The target is a DUF2007 domain-containing protein from Flammeovirgaceae.

Target sequence: MAQSNWEKVFASDQLYQAEIVKETLNERGINAVVLDKRDSSYNAFGYREVYVDKSVAEQATLIIKQDVQFE

Starting minibinder sequence: NNNMTRRERREEEIIRKIIYMIFFKAGIEAMERRVAELEERIAEEEEGGELTEEEIEELKRKVRILKRSILLGKRTFRRMIRDFLAQ

In silico complex, binder last:
């Protein structure tokens, strides 16, 4: 995430949700990364954000709304 | 923590990874329970409930998406286990 073009499209305090969002976007050809606000990549209690390139952020947001459910 | 030994830091990393994997699995299991609840609700509604056919179809769509989320989650979890065992 060195580029200024990355935009946040999802956030959760539950890691499994962020990872599933990333996998959903990846299956649709959108490169997505999960960011953890703590020092450890295996922090179960931290806050996670999912980022995509700004050029596909609207598309990613629609995919999340249409294709992702947790409840 | 700068005043912990190298062994203590390693042990803490392992414990954190285990806790993380437990919580990840628990999230998948929560989604599985939700699917079971929705499928039961759908069956009840189809036998004479209060929902319209359109509302029932929306519940069915939600179940399909949840099931896909579970499959992706399980695939991710298997990868986590593999990576943990390979370290």
């Amino acid at each position: 995430m060195a580029q200024s073009n990355w935009e946040k499209v999802f956030a959760s305090d539950q890691l499994y949700q962020a990872e599933i969002v990333k996998e959903t976007l990846n299956e649709r050809g959108i490169n997505a990364v999960v960011l953890d606000k703590r020092d450890s990549s295996y922090n179960a209690f931290g806050y996670r954000e999912v980022y995509v390139d700004k050029s596909v952020a609207e598309q990613a947001t629609l995919i999340i709304k249409q294709d992702v459910q947790f409840e | 923590n700068n005043n912990m030994t190298r062994r203590e830091r390693r042990e803490e990393e392992i414990i954190r990874k285990i806790i993380y994997m437990i919580f990840f699995k628990a999230g998948i299991e929560a989604m599985e329970r939700r699917v079971a609840e929705l499928e039961e609700r759908i069956a009840e509604e189809e036998e004479g409930g209060e929902l319209t056919e359109e509302e029932i179809e929306e519940l069915k769509r939600k179940v399909r998406i949840l099931k896909r989320s579970i499959l992706l989650g399980k695939r991710t979890f298997r990868r986590m286990i593999r990576d943990f065992l390979a370290q």

Every structure and binding outcome described here is a computational prediction rather than a measurement.

Relative to the template (the best design so far, initially the starting sequence), the binder replacement p.Phe24Val is predicted to weaken the interaction. In the binder's first helix, Phe24 rests against target Tyr16 and Glu19. Valine reaches only the tyrosine, and the binder shifts on the target, suggesting that the larger ring helps to seat this helix.

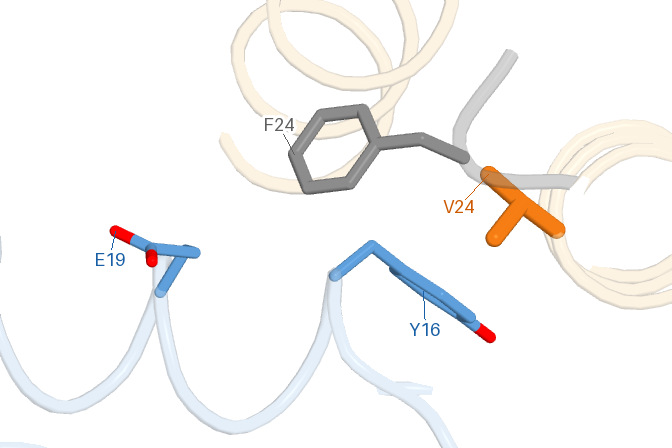
Close-up of p.Phe24Val, with the old side chain in gray, the new one in orange, and target Tyr16 and Glu19 in blue. Each close-up shows one of several predicted models, with close polar atoms joined by dashes; the discussion ignores those that don't recur across predictions.

After p.Gly27Phe, the modelled binder holds the target more loosely than the template does. Gly27, in the first helix, only grazes target Tyr16, whereas phenylalanine meets target Tyr16, Ile20 and Phe70. Binder Met31 already covers that patch and now loses the tyrosine, so the ring may compete with existing packing.

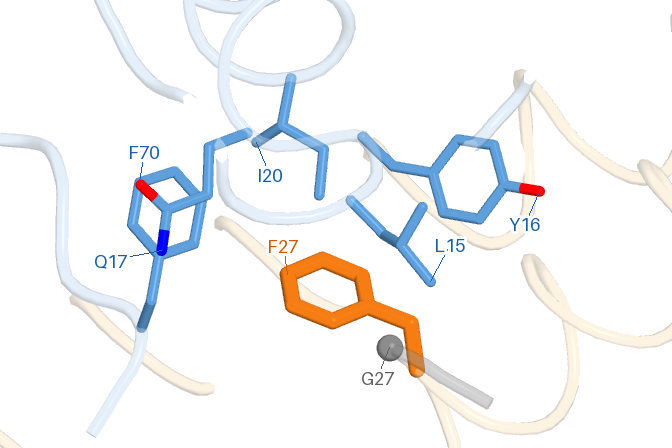
The p.Gly27Phe site with target Leu15, Tyr16, Gln17, Ile20 and Phe70.

The combination of p.Arg16Trp and p.Leu72Lys appears inconsequential for predicted binding. In the first helix, tryptophan lies against target Tyr42 and Ala44, where arginine makes little contact. In the second, lysine exchanges leucine's packing against target Glu23 and Thr24 for a hydrogen bond to that threonine and a salt bridge to target Glu27. Binder Arg68 switches from target Glu27 to Asp67, and binder Arg75 loses its bridge to target Glu23. Gains and losses may cancel, and neither replacement is kept.

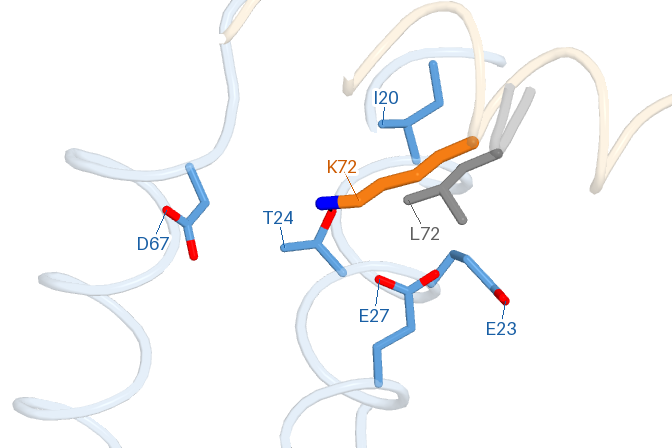
The p.Leu72Lys site with target Ile20, Glu23, Thr24, Glu27 and Asp67.

For the p.Tyr20Phe variant, the prediction is that it binds about as well as the template. Tyr20, in the binder's first helix, touches target Leu15 and Tyr42, while phenylalanine retains only the leucine. The hydroxyl and the lost contact therefore seem to contribute little.

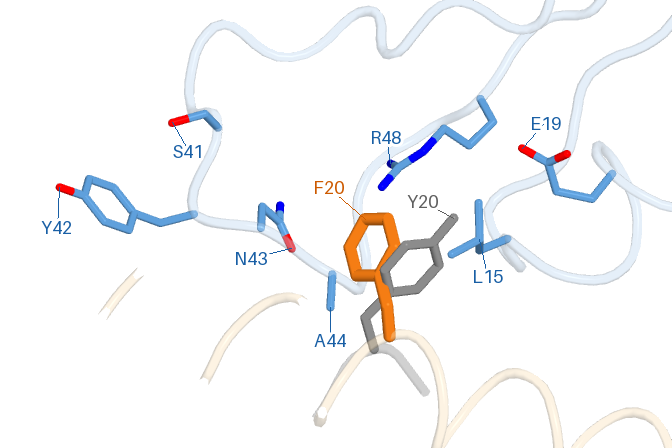
The p.Tyr20Phe site with nearby target residues, including Leu15, Tyr42 and Arg48.

Relative to the template, p.Tyr20Asp with p.Phe23Ile makes the predicted interaction far stronger. Aspartate keeps the contact with target Leu15, gives up target Tyr42 and forms salt bridges with target Arg38 and Arg48. One turn along the first helix, isoleucine only brushes target Phe45, where phenylalanine lies against target Ala44 and Phe45. Binder Arg16 and Thr76 also gain contacts with target Arg38 and Glu19, respectively. Pairing a carboxylate with the arginines is a plausible source of the gain, although neither replacement is tested alone. This variant becomes the template.

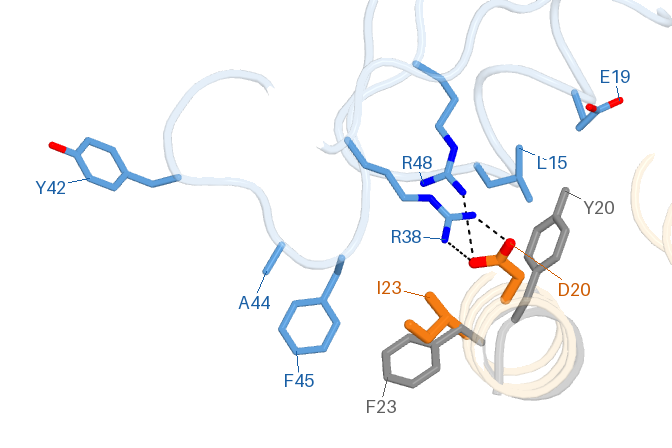
The p.Tyr20Asp and p.Phe23Ile sites with target residues including Leu15, Arg38, Phe45 and Arg48.

After p.Leu66Phe and p.Arg75Tyr, both in the second helix, the binder is expected to hold the target far more loosely than the template does. Phenylalanine retains leucine's contacts with target Gln69 and Phe70 and adds target Glu71. Tyrosine touches target Glu23 but cannot reproduce arginine's salt bridges to target Glu23 and Glu27. Removing a positive charge from this acidic surface may be costly, but a poor fit of the ring at binder position 66 cannot be excluded.

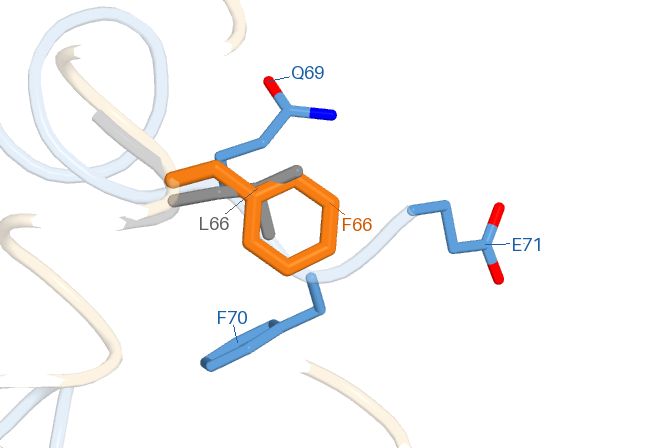
The p.Leu66Phe site with target Gln69, Phe70 and Glu71.

The replacement p.Arg16Lys appears neutral for computed binding. Binder Arg16 touches target Arg38, bringing like charges together, whereas lysine makes no persistent contact. Any relief of repulsion may be small or offset by the lost packing.

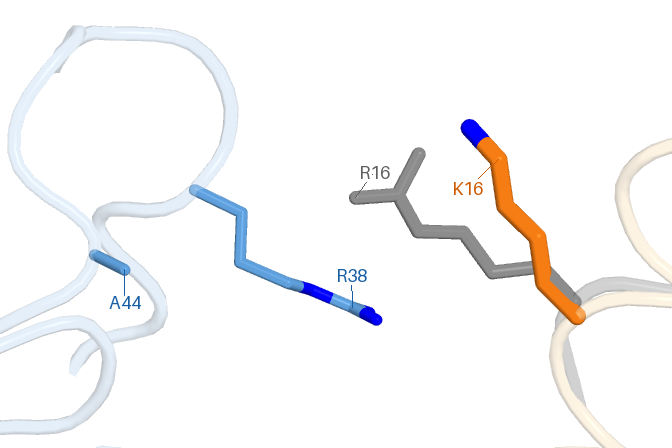
The p.Arg16Lys site with target Arg38 and Ala44.

The p.Phe24Pro variant is predicted to bind less well than the template. Binder Phe24 now spans target Leu15, Tyr16 and Glu19, of which proline keeps only the tyrosine. Binder Asp20 also loses its bridge to target Arg38, and binder Met31 parts from target Tyr16 and Ile20. As with valine, a smaller side chain probably covers this surface poorly, and proline may also distort the helix.

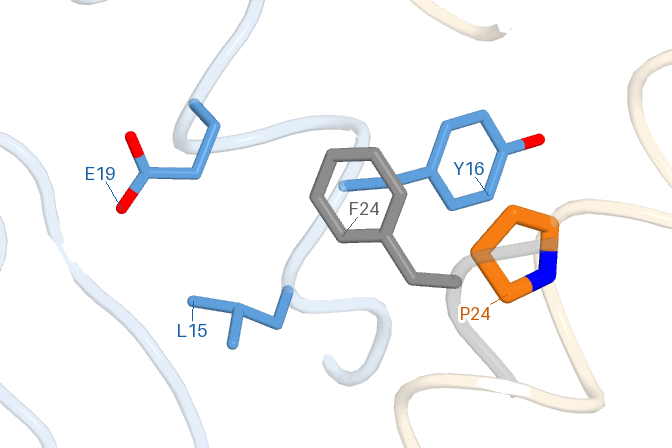
The p.Phe24Pro site with target Leu15, Tyr16 and Glu19.

Relative to the template, p.Leu66Asp makes the modelled interaction neither stronger nor weaker. Leucine lies against target Gln69 and Phe70; aspartate loses the ring contact but stays against the glutamine and hydrogen-bonds to it. The backbone of binder Lys62 gains a hydrogen bond to the same glutamine, while binder Ser69 loses its bond to that residue's backbone. The new polar contacts may compensate for what is lost. The template retains leucine.

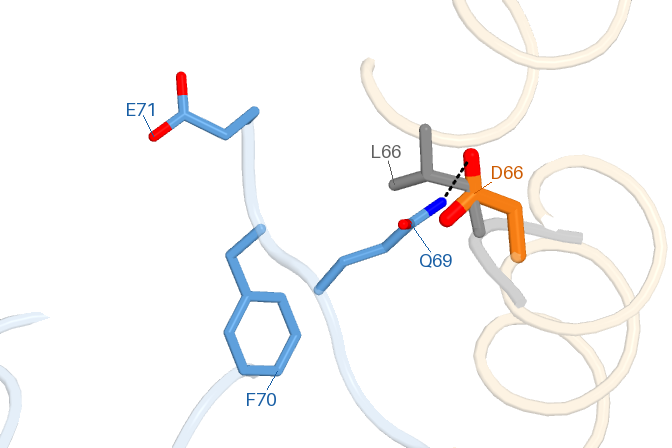
The p.Leu66Asp site with target Gln69, Phe70 and Glu71.

After p.Ile65Lys, the binder is predicted to hold the target more tightly than the template does. Ile65, in the second helix, sits against target Asp67, Val68 and Gln69. Lysine keeps the aspartate and glutamine contacts and donates a hydrogen bond to the backbone of target Gln66, in place of binder Arg61. Its long chain seems to combine packing with polar reach, and its charge may suit the nearby aspartate. Although binder Asp20 loses contact with target Leu15, this variant becomes the template.

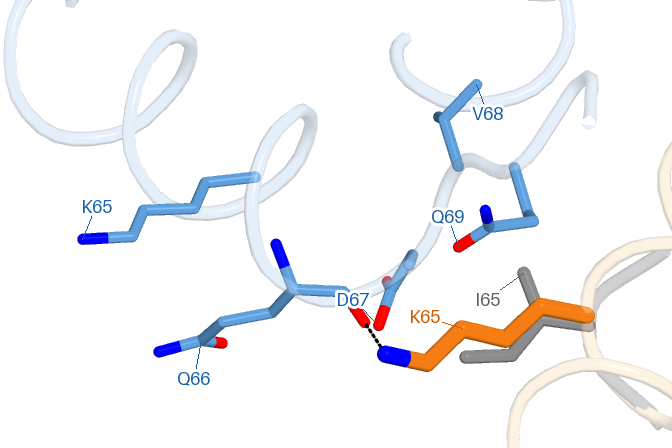
The binder's p.Ile65Lys site with target Lys65, Gln66, Asp67, Val68 and Gln69.

The charge reversal p.Arg16Glu appears inconsequential for predicted binding. It removes the like-charge pairing of binder Arg16 with target Arg38, but glutamate scarcely reaches that residue and forms no salt bridge. This position is probably too peripheral for its charge to matter much.

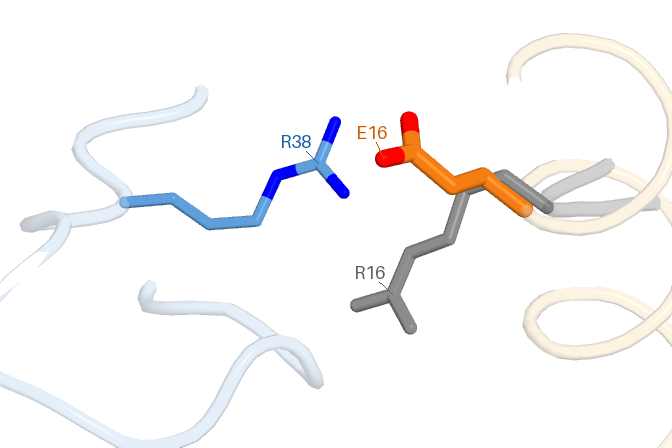
The p.Arg16Glu site with target Arg38.

For the p.Ile14Thr variant, computed binding is about the same as the template's. Neither side chain at this first-helix position makes lasting contact with the target, which likely explains the tolerance. Binder Arg16 no longer lies close to target Arg38, without evident benefit.

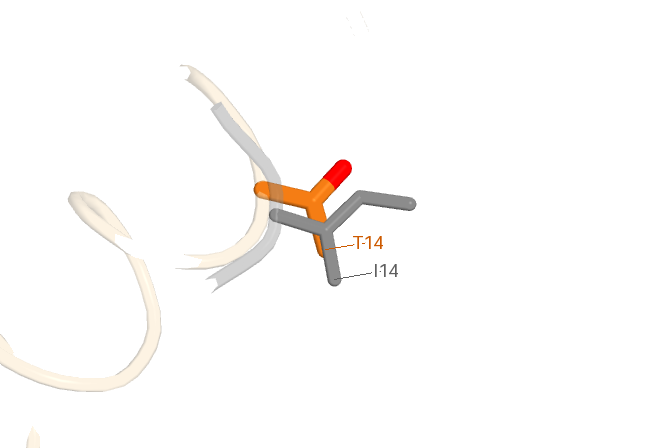
The p.Ile14Thr site, with no target residue near enough to be drawn.

Relative to the template, p.Leu66Ala makes the predicted interaction weaker. Binder Leu66 here contacts target Gln69, Phe70 and Glu71, while alanine reaches only the glutamine. A methyl group seems too small to support the target's terminal loop and, unlike aspartate, offers no hydrogen bond in exchange.

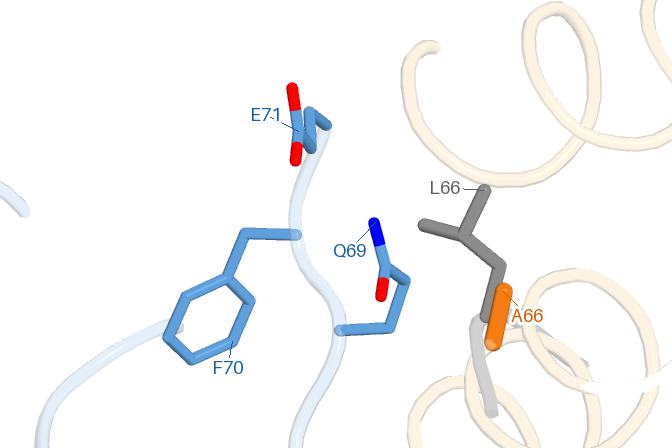
The p.Leu66Ala site with target Gln69, Phe70 and Glu71.

After p.Leu66Thr, the modelled binder grips the target more loosely than the template does. Leucine's packing along the loop shrinks to a glancing contact with target Gln69. Binder Arg34 also loses target Glu71, and binder Ser69 its hydrogen bond to the backbone of target Gln69. A polar side chain that forms no bond apparently cannot make up for lost packing.

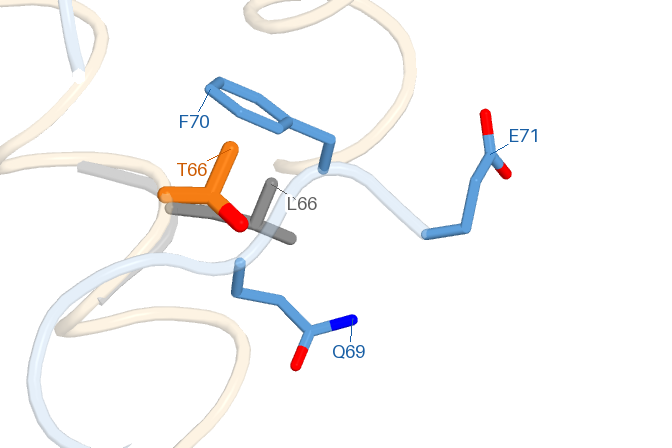
The p.Leu66Thr site with target Gln69, Phe70 and Glu71.

The second-helix replacement p.Lys62Arg appears to have little effect on predicted binding. Both side chains lie against target Gln69, and arginine adds a hydrogen bond to the backbone of target Glu71. A bond to the very end of the chain, which may be mobile, could be worth little.

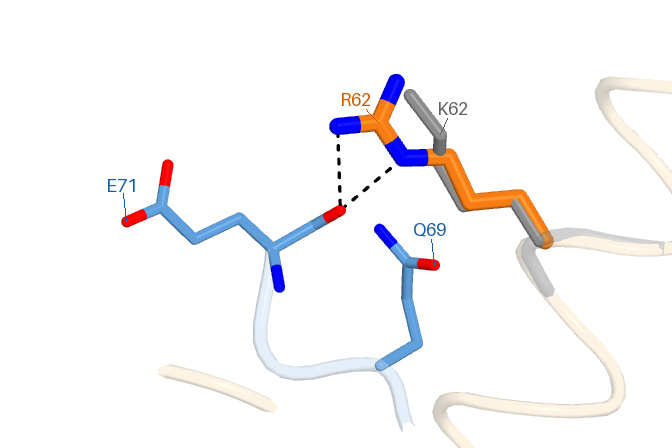
The p.Lys62Arg site with target Gln69 and Glu71.

The p.Gly27Arg variant is expected to bind about as well as the template. Where glycine hardly meets target Tyr16, arginine lies against the ring and hydrogen-bonds to target Gln14. Unlike phenylalanine in the earlier template, this flexible side chain leaves the contacts of binder Met31 intact, which may explain why it is tolerated. The contacts do not explain the absence of a gain.

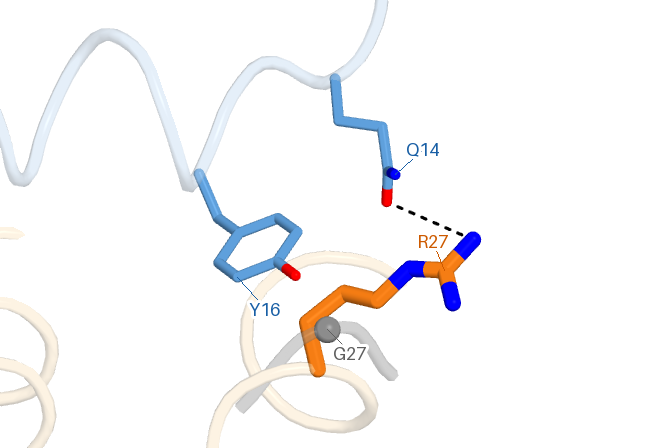
The p.Gly27Arg site with target Gln14 and Tyr16.

Relative to the template, p.Asp20Glu leaves the computed interaction neither stronger nor weaker. Aspartate bridges target Arg38 and Arg48, whereas glutamate keeps only the latter bridge and adds packing against target Leu15. Either acid thus seems to suit this basic patch, and aspartate is retained.

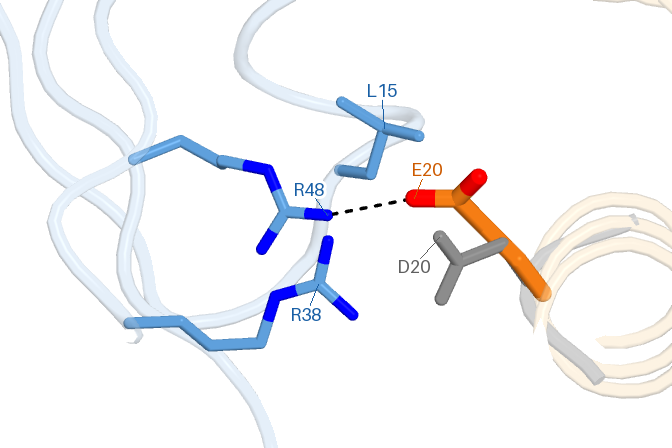
The p.Asp20Glu site with target Leu15, Arg38 and Arg48.

The best design overall carries p.Tyr20Asp, p.Phe23Ile and p.Ile65Lys. It is predicted to bind far better than the starting design, and its interface is modelled with confidence.

Final sequence: NNNMTRRERREEEIIRKIIDMIIFKAGIEAMERRVAELEERIAEEEEGGELTEEEIEELKRKVRKLKRSILLGKRTFRRMIRDFLAQ

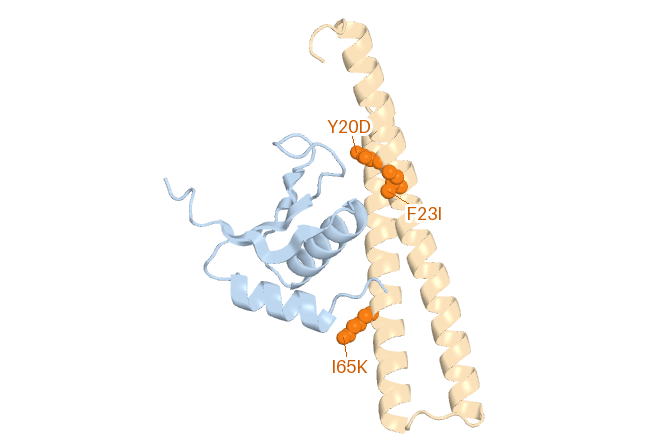
The final complex, with the target in pale blue, the binder in pale orange and the side chains that differ from the start as orange spheres.

On the binder's first helix, the predictions favor an acidic residue at position 20, facing target Arg38 and Arg48, with the caveat that its benefit is seen only alongside isoleucine at position 23. Position 24 does best with phenylalanine across target Leu15, Tyr16 and Glu19. Binder Met31, which is never varied, covers the hydrophobic patch of target Tyr16, Ile20 and Phe70, and glycine suffices beside it at position 27. Binder positions 14 and 16 tolerate the replacements tried.

On the second helix, the predictions favor lysine at position 65, reaching the backbone of target Gln66, and leucine at position 66, against target Gln69, Phe70 and Glu71. A hydrogen-bonding aspartate matches that leucine in the template where it is tested, and position 62 accepts lysine or arginine. Binder Arg68 and Ser69 hydrogen-bond to the backbone of the target's terminal loop, binder Leu72 lies against target Ile20, Glu23 and Thr24, and binder Arg75 and Arg79 pair with target Glu27 and Glu23, respectively. The predictions disfavor valine or proline at binder position 24, phenylalanine at 27, alanine or threonine at 66, and phenylalanine at 66 combined with tyrosine at 75.